# Side-chain replacements in a nanobody against a Chitinophaga receiver domain

The target is a response regulator receiver domain-containing protein from Chitinophaga.

Target sequence: MTRKILITESEVDIKLLLSSLLKKHYQISFVNDAKLLLEGAFEKPDLFILNSQLPDHNILEVCRRLKSDINTKEIPILIISASEDIDSLMEACPGDDFIRKPFSGSELLAKVHSAINTNITSK

Starting nanobody, numbered sequentially along the chain: QVQLVESGGGLVQAGDSLRLACAASGITFSKVFMGWFRQAPGKEREYIARIGRSGKYAYYADSVKGRYTISRDNAKNTAYLQMNSLKPEDTANYYCAARDNGGNGRRPEYYDYWGQGTQVTVSS

Modelled complex:
Amino acid sequence: MTRKILITESEVDIKLLLSSLLKKHYQISFVNDAKLLLEGAFEKPDLFILNSQLPDHNILEVCRRLKSDINTKEIPILIISASEDIDSLMEACPGDDFIRKPFSGSELLAKVHSAINTNITSK
Amino acid sequence: QVQLVESGGGLVQAGDSLRLACAASGITFSKVFMGWFRQAPGKEREYIARIGRSGKYAYYADSVKGRYTISRDNAKNTAYLQMNSLKPEDTANYYCAARDNGGNGRRPEYYDYWGQGTQVTVSS
């Protein structure tokens, strides 16, 4: 029923911002450690929102793992990245869409809505 | 005005190869991400492959992995799809598409520009 979003973010202020923007419409969970994503130790979401700056793990490795796994490869991945790194990530990362920091709340909501609701046909 | 024009389609026999081309105009080709999709009669549009702006990174749908190769030549403003070991199930109208925002999307809704398509028919 309620669509689930799994978010990698460790900064408290950003977590609070994302929660305030998204919790009205979605069930949100946070994972501080990309190791859990690589191990599959999470409830399957309808959308991943991944910070490009992951401690101890490469965002490319995480995205490739999620897109190669039969259980997660169809789940959209939205990557949030600072502008200095985003152009190289767009080239190399198999993510579905990207948000450049800084972003507005309306920008985030539009991309989240598009990613989640693109799986729902107009039939 | 952006135009994408596919070419290279046709009628071939199972096991044959074809190379599709997508010529782009009215856009800065080196700044767009390119994708290929196909649509068989009565079916929804199917993702096939996508390639980044530099041509260095390519991704494929499982149904064509190992048989198809996407590439691009930015000097010629052209993307390509090499299709090997063709099967009757590959019969479809093939479309190229471009997006100038966002990464390597697999969904048709992520692409801003579309070609008119080129028909590929594979007989047994």
């Amino acid at each position: 029923m309620t669509r689930k979003i799994l978010i990698t973010e460790s900064e408290v202020d950003i977590k609070l911002l994302l929660s305030s923007l998204l919790k009205k419409h979605y069930q949100i969970s946070f994972v501080n450690d990309a190791k859990l994503l690589l191990e599959g130790a999470f409830e399957k979401p309808d959308l991943f929102i991944l910070n490009s700056q992951l401690p101890d793990h490469n965002i490319l490795e995480v995205c490739r793992r999620l897109k190669s796994d039969i259980n997660t490869k169809e789940i959209p991945i939205l990557i949030i990245s600072a502008s200095e790194d985003i152009d190289s990530l767009m080239e190399a990362c198999p993510g579905d869409d990207f948000i450049r920091k800084p972003f507005s709340g309306s920008e985030l909501l539009a991309k989240v809505h598009s990613a989640i609701n693109t799986n729902i046909t107009s039939k | 005005q952006v135009q994408l024009v596919e070419s290279g389609g046709g009628l071939v026999q199972a096991g044959d190869s074809l190379r599709l081309a997508c010529a782009a105009s009215g856009i800065t080709f080196s700044k767009v991400f390119m994708g290929w999709f196909r649509q068989a009669p009565g079916k929804e549009r199917e993702y096939i492959a996508r390639i980044g702006r530099s041509g260095k990174y390519a991704y494929y749908a499982d149904s064509v992995k190992g048989r198809y190769t996407i590439s691009r030549d930015n000097a010629k403003n052209t993307a390509y799809l090499q299709m090997n070991s063709l099967k009757p199930e590959d019969t479809a109208n093939y479309y190229c598409a471009a997006r100038d925002n966002g990464g390597n999307g697999r969904r048709p809704e992520y692409y801003d520009y579309w070609g008119q398509g080129t028909q590929v028919t594979v007989s047994s």

All structures and binding effects here are predictions from modelled interfaces, not measurements.

## Y57->K and G102->Y

Carrying Y57->K and G102->Y, the modelled complex appears less stable than the starting one. Binder Y57 in CDR2 originally rests on target E91 and A92, while G102 in CDR3 grazes target M90, D97 and F98. The variant cannot be placed reliably, so the cause stays open.

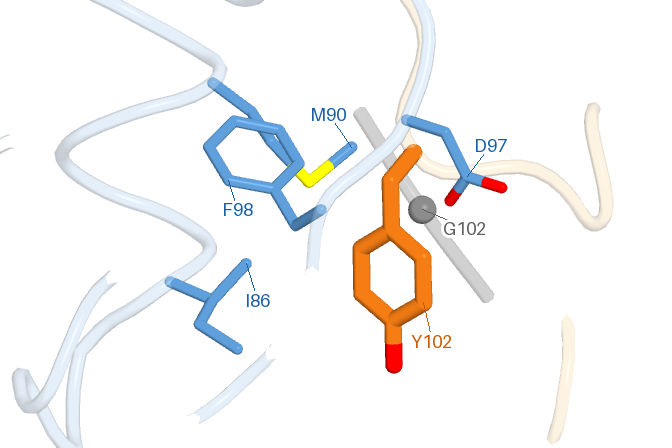
G102->Y near target I86, M90, D97 and F98, with the old side chain gray, the new one orange and target residues blue. Only one of the repeated predictions is pictured each time, with dashes for its possible hydrogen bonds; some don't hold up in repeat predictions, and the text doesn't count them.

## R50->A

The R50->A variant is predicted to bind better and becomes the parent sequence. CDR2 gives up the arginine's hydrogen bond to the target P94 backbone, and alanine makes no lasting contact. However, binder N101 now packs against target F98 and bonds to its backbone, so removing the long side chain may let CDR3 settle better.

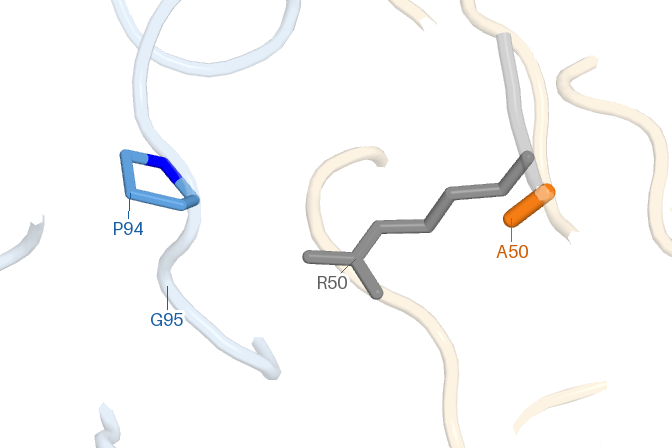
R50->A beside target P94 and G95.

## F33->W and G103->D

Once F33->W and G103->D are introduced, predicted binding becomes much weaker. In the parent, CDR1's F33 lies against target M90, and CDR3's G103 bonds to that residue backbone to backbone. The variant has no dependable placement, but either larger side chain could crowd this close approach.

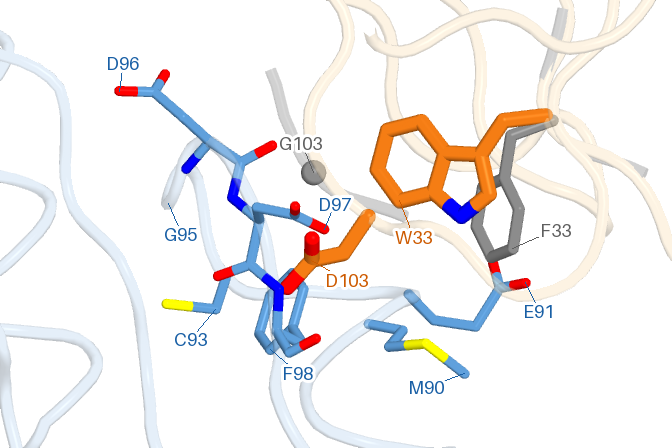
G103->D and F33->W laid onto the parent's pose, near target M90, E91 and D96.

## R107->N and Y110->V

Together, R107->N and Y110->V in CDR3 are predicted to make a much tighter binder, and both are kept. Arginine's contacts with target A115 and T118 give way to asparagine's hydrogen bonds with S114. Tyrosine's packing against target D96 is lost, and valine only brushes D97.

Binder N104 now packs against target D96 and binder R106 forms a salt bridge with it, while binder R99 releases D96 and D97. This reorganization may explain the gain, though neither replacement can be credited alone.

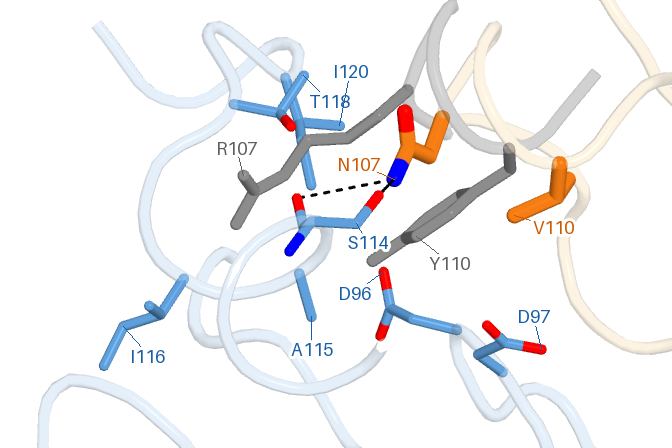
R107->N and Y110->V with target D96, D97, S114, A115 and T118.

## Y57->Q and D100->R

With Y57->Q and D100->R, predicted binding is essentially unchanged, and the parent sequence stays. Glutamine loses the ring's packing against target E91 and A92, while CDR3 position 100 only skims target M90 with either side chain. A new salt bridge from binder R53 to target D87 may offset the lost packing.

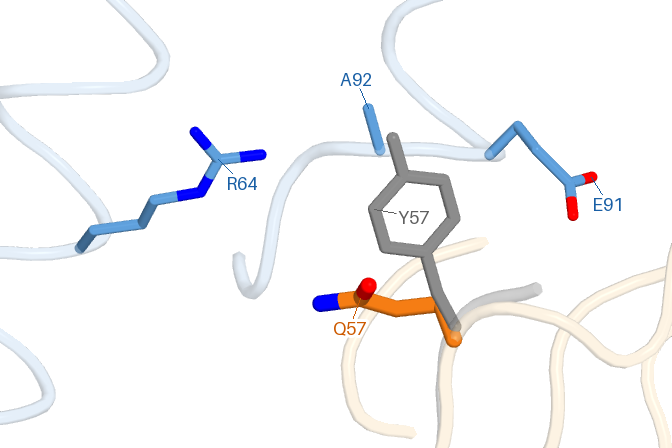
Y57->Q near target R64, E91 and A92.

## G52->V and R53->K

The G52->V, R53->K variant loses much of its predicted affinity and finds no convincing binding mode. In the parent's CDR2, G52 sits just against target E91, while R53 pairs with that acid and bonds to the target D87 backbone. Branched valine may fit poorly, or lysine may fail to reproduce arginine's hydrogen bonding.

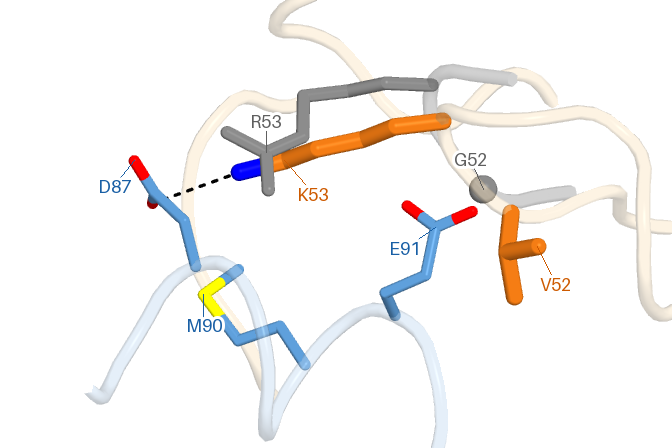
R53->K and G52->V beside target D87, M90 and E91.

## G52->A and D100->R

Carrying G52->A and D100->R, the modelled complex appears more stable, and both enter the parent sequence. Alanine packs against target E91, which glycine hardly reaches. R100 remains marginal at target M90, and the salt bridge from binder R53 to target D87 appears again, as in the other R100 variant. The added methyl plausibly helps, but it is not tested alone.

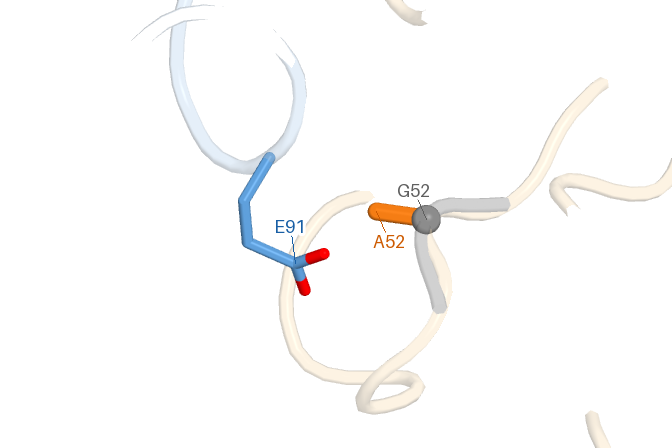
G52->A beside target E91.

## P108->V

The P108->V variant brings no clear predicted gain or loss and is not kept. This CDR3 proline has no persistent target contact, and valine merely grazes target N119 and S122. New packing of binder E44 and R106 against target T121 and T118, respectively, seems to add little.

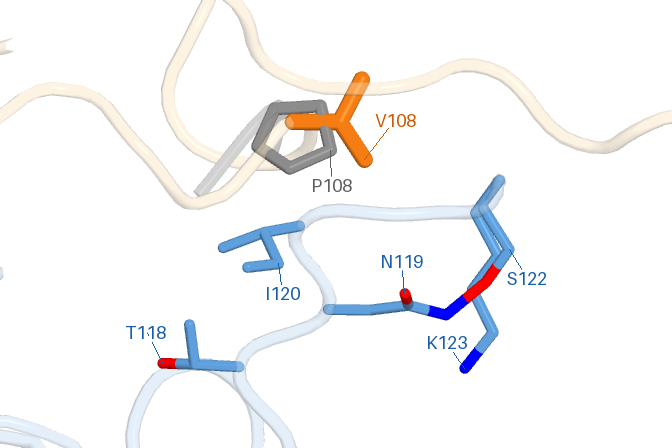
P108->V near target T118, N119 and S122.

## A52->Y and E109->Y

Once A52->Y and E109->Y are introduced, the nanobody becomes a far weaker binder in the prediction. Y52 spreads from alanine's contact at target E91 across M90 to C93, but binder F33 loses its packing on E91, and binder R53 loses its backbone bond to E91 and its bridge to D87. In CDR3, Y109 gives up glutamate's hydrogen bond to target S114. The new contacts apparently come at the expense of better ones.

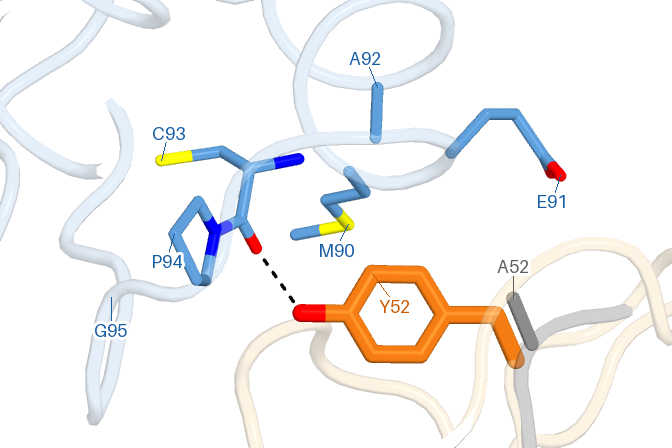
A52->Y along target M90 to G95.

## N104->M and N107->S

N104->M and N107->S are expected to make the binder much looser than the parent. In CDR3, N104 hydrogen-bonds to target D96 and the backbone of P94 and G95, whereas methionine, lacking the amide, simply leans on target A92. Serine keeps N107's packing against target T118 but loses the bond to S114. The nanobody shifts, perhaps because these polar anchors are gone.

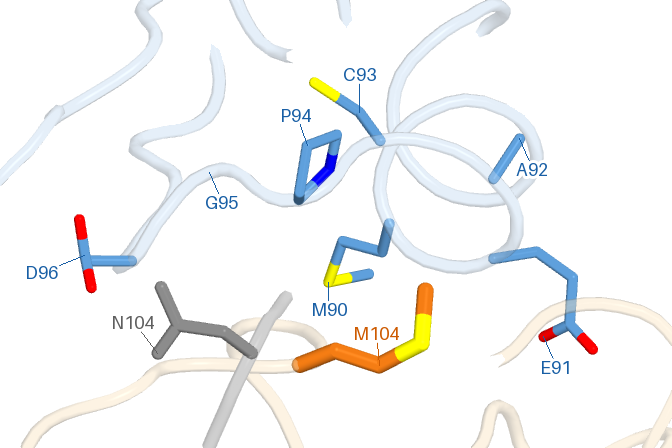
N104->M with target A92, P94, G95 and D96.

## N101->K

With N101->K, computed binding deteriorates sharply. This CDR3 asparagine hydrogen-bonds to target D97 and the F98 backbone while packing against F98. Lysine might seem a good partner for the acid, but no trustworthy complex emerges, suggesting that the short amide's geometry matters more than added charge.

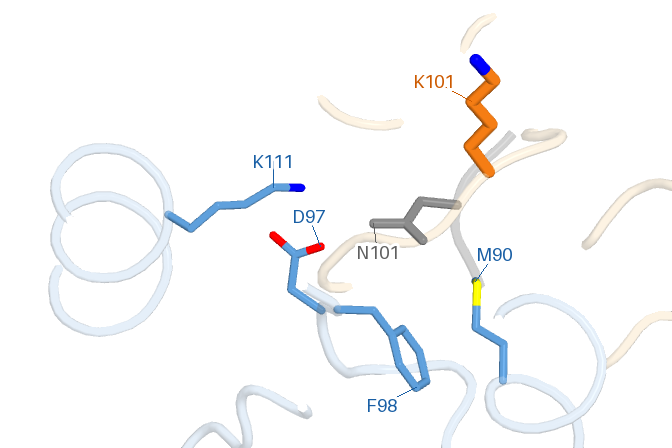
N101->K among target M90, D97, F98 and K111.

## S54->H and G102->V

The S54->H, G102->V variant suffers a large loss of predicted affinity. In the parent, CDR2's S54 holds target E91 through both hydroxyl and backbone, and G102 lightly touches target M90, D96 and F98. The new geometry is uncertain; histidine may disrupt the hold on E91, or valine may strain CDR3.

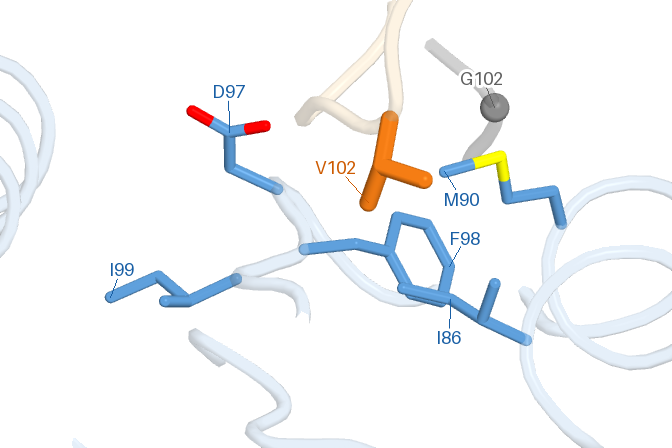
G102->V laid onto the parent's pose, near target M90, D97 and F98.

## G103->N and V110->T

Carrying G103->N and V110->T, the modelled complex appears far less stable. Glycine's backbone bond to target M90 gives way to glancing contacts, and neighbouring binder N104 loses a bond to the target G95 backbone. Position 110 stays peripheral near target D97, so distortion around 103 is the likelier cause.

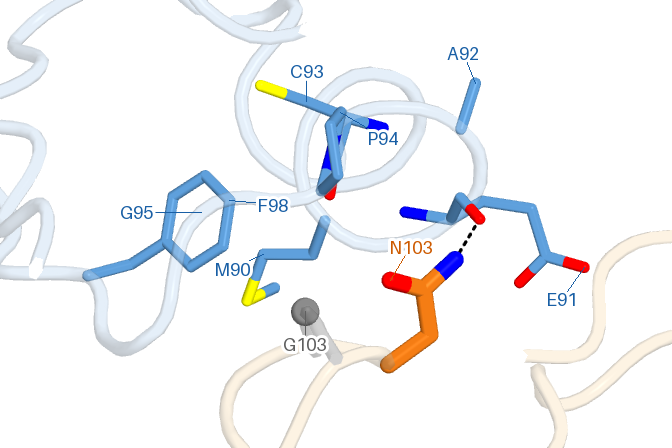
G103->N near target M90, E91, C93 and G95.

## N104->K and V110->I

The N104->K, V110->I variant is predicted to bind much worse and is dropped. Its contacts cannot be read with confidence. Since V110 only skirts target D96 and D97, the stronger suspect is the loss of N104's amide, whose bonds to the target P94 to D96 loop lysine is unlikely to match.

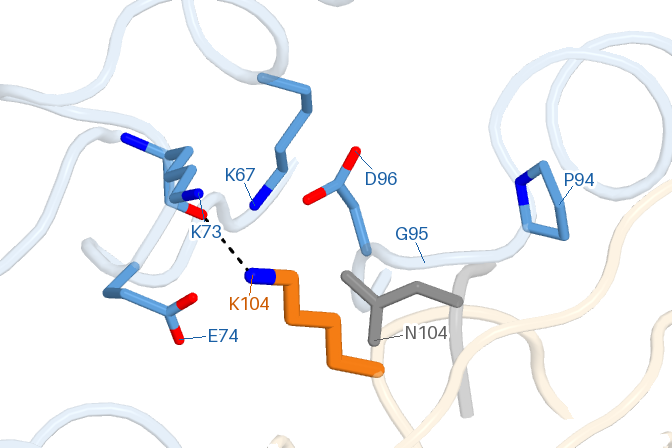
N104->K with target E74, P94, G95 and D96.

## F33->Q and R106->H

Once F33->Q and R106->H are introduced, expected binding becomes far weaker. Glutamine loses the phenyl ring's packing against target M90 and E91. In CDR3, arginine's salt bridges to target E74 and D96 shrink to a histidine hydrogen bond with D96. Lost nonpolar contact and lost charge pairing could both contribute.

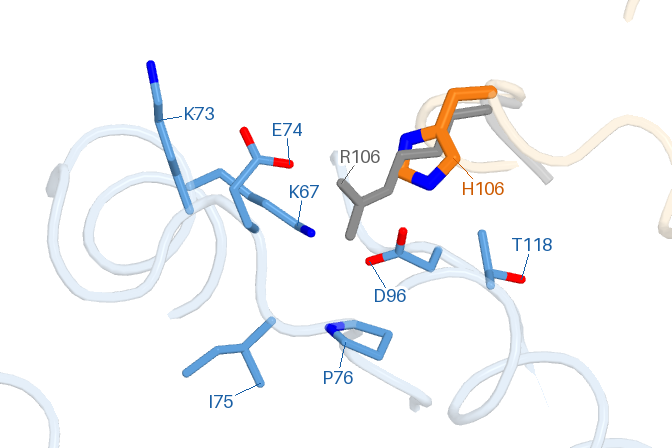
R106->H near target K67, E74 and D96.

## G103->D and N107->F

G103->D and N107->F are predicted to make a much looser binder, with no well-defined complex. The parent uses G103 to bond to the target M90 backbone and N107 to engage target S114 and T118. Aspartate may be unwelcome near this acidic surface, and a phenyl ring cannot replace the amide's hydrogen bond.

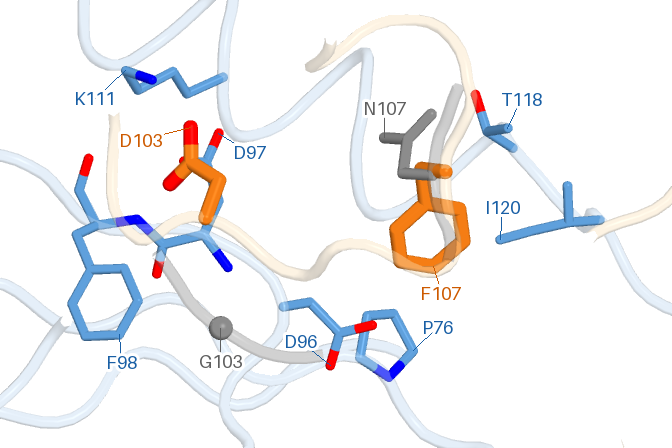
G103->D and N107->F laid onto the parent's pose, near target D96, D97, F98 and T118.

## The resulting design and what the target favors

The best design carries R50->A, G52->A, D100->R, R107->N and Y110->V. Its interface is confidently modelled, and it is predicted to bind far better than the starting nanobody.

Final sequence: QVQLVESGGGLVQAGDSLRLACAASGITFSKVFMGWFRQAPGKEREYIAAIARSGKYAYYADSVKGRYTISRDNAKNTAYLQMNSLKPEDTANYYCAARRNGGNGRNPEVYDYWGQGTQVTVSS

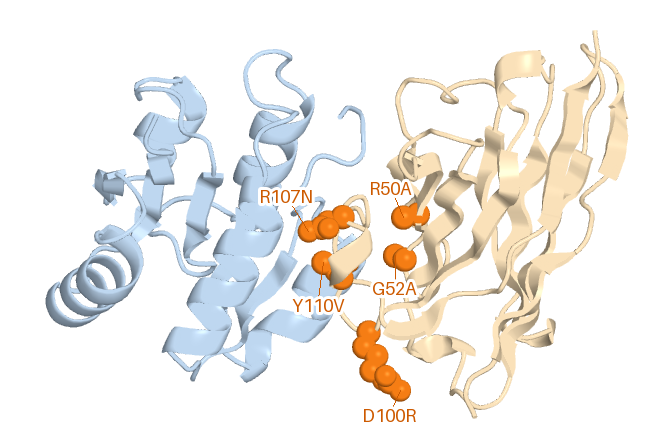
The final complex, with the target pale blue, the binder pale orange and side chains that differ from the start as orange spheres.

Around target D87, M90 and E91, the predictions favor a close fit from CDR1 and CDR2: a phenyl ring at 33, alanine at 52, arginine at 53 for salt bridges and serine at 54 for hydrogen bonds. Nearby, position 50 does better as alanine than as arginine.

Along target P94 to F98, they favor short amides at binder 101 and 104 that bond to both backbone and aspartates, with glycines between them at 102 and 103. Binder R106 supplies the positive charge for target E74 and D96, while polar N107 and E109 engage target S114, accompanied by valine at 110.

The predictions argue against lysine at binder 101, despite the acidic surface. With the caution that these replacements come in pairs, they also disfavor side chains at 102 or 103, anything bulkier than alanine at 52, and replacing F33, R53, N104 or R106. Added bulk or charge is a poor trade here when it costs hydrogen bonds to the target's backbone in the M90 to F98 stretch that CDR3 holds.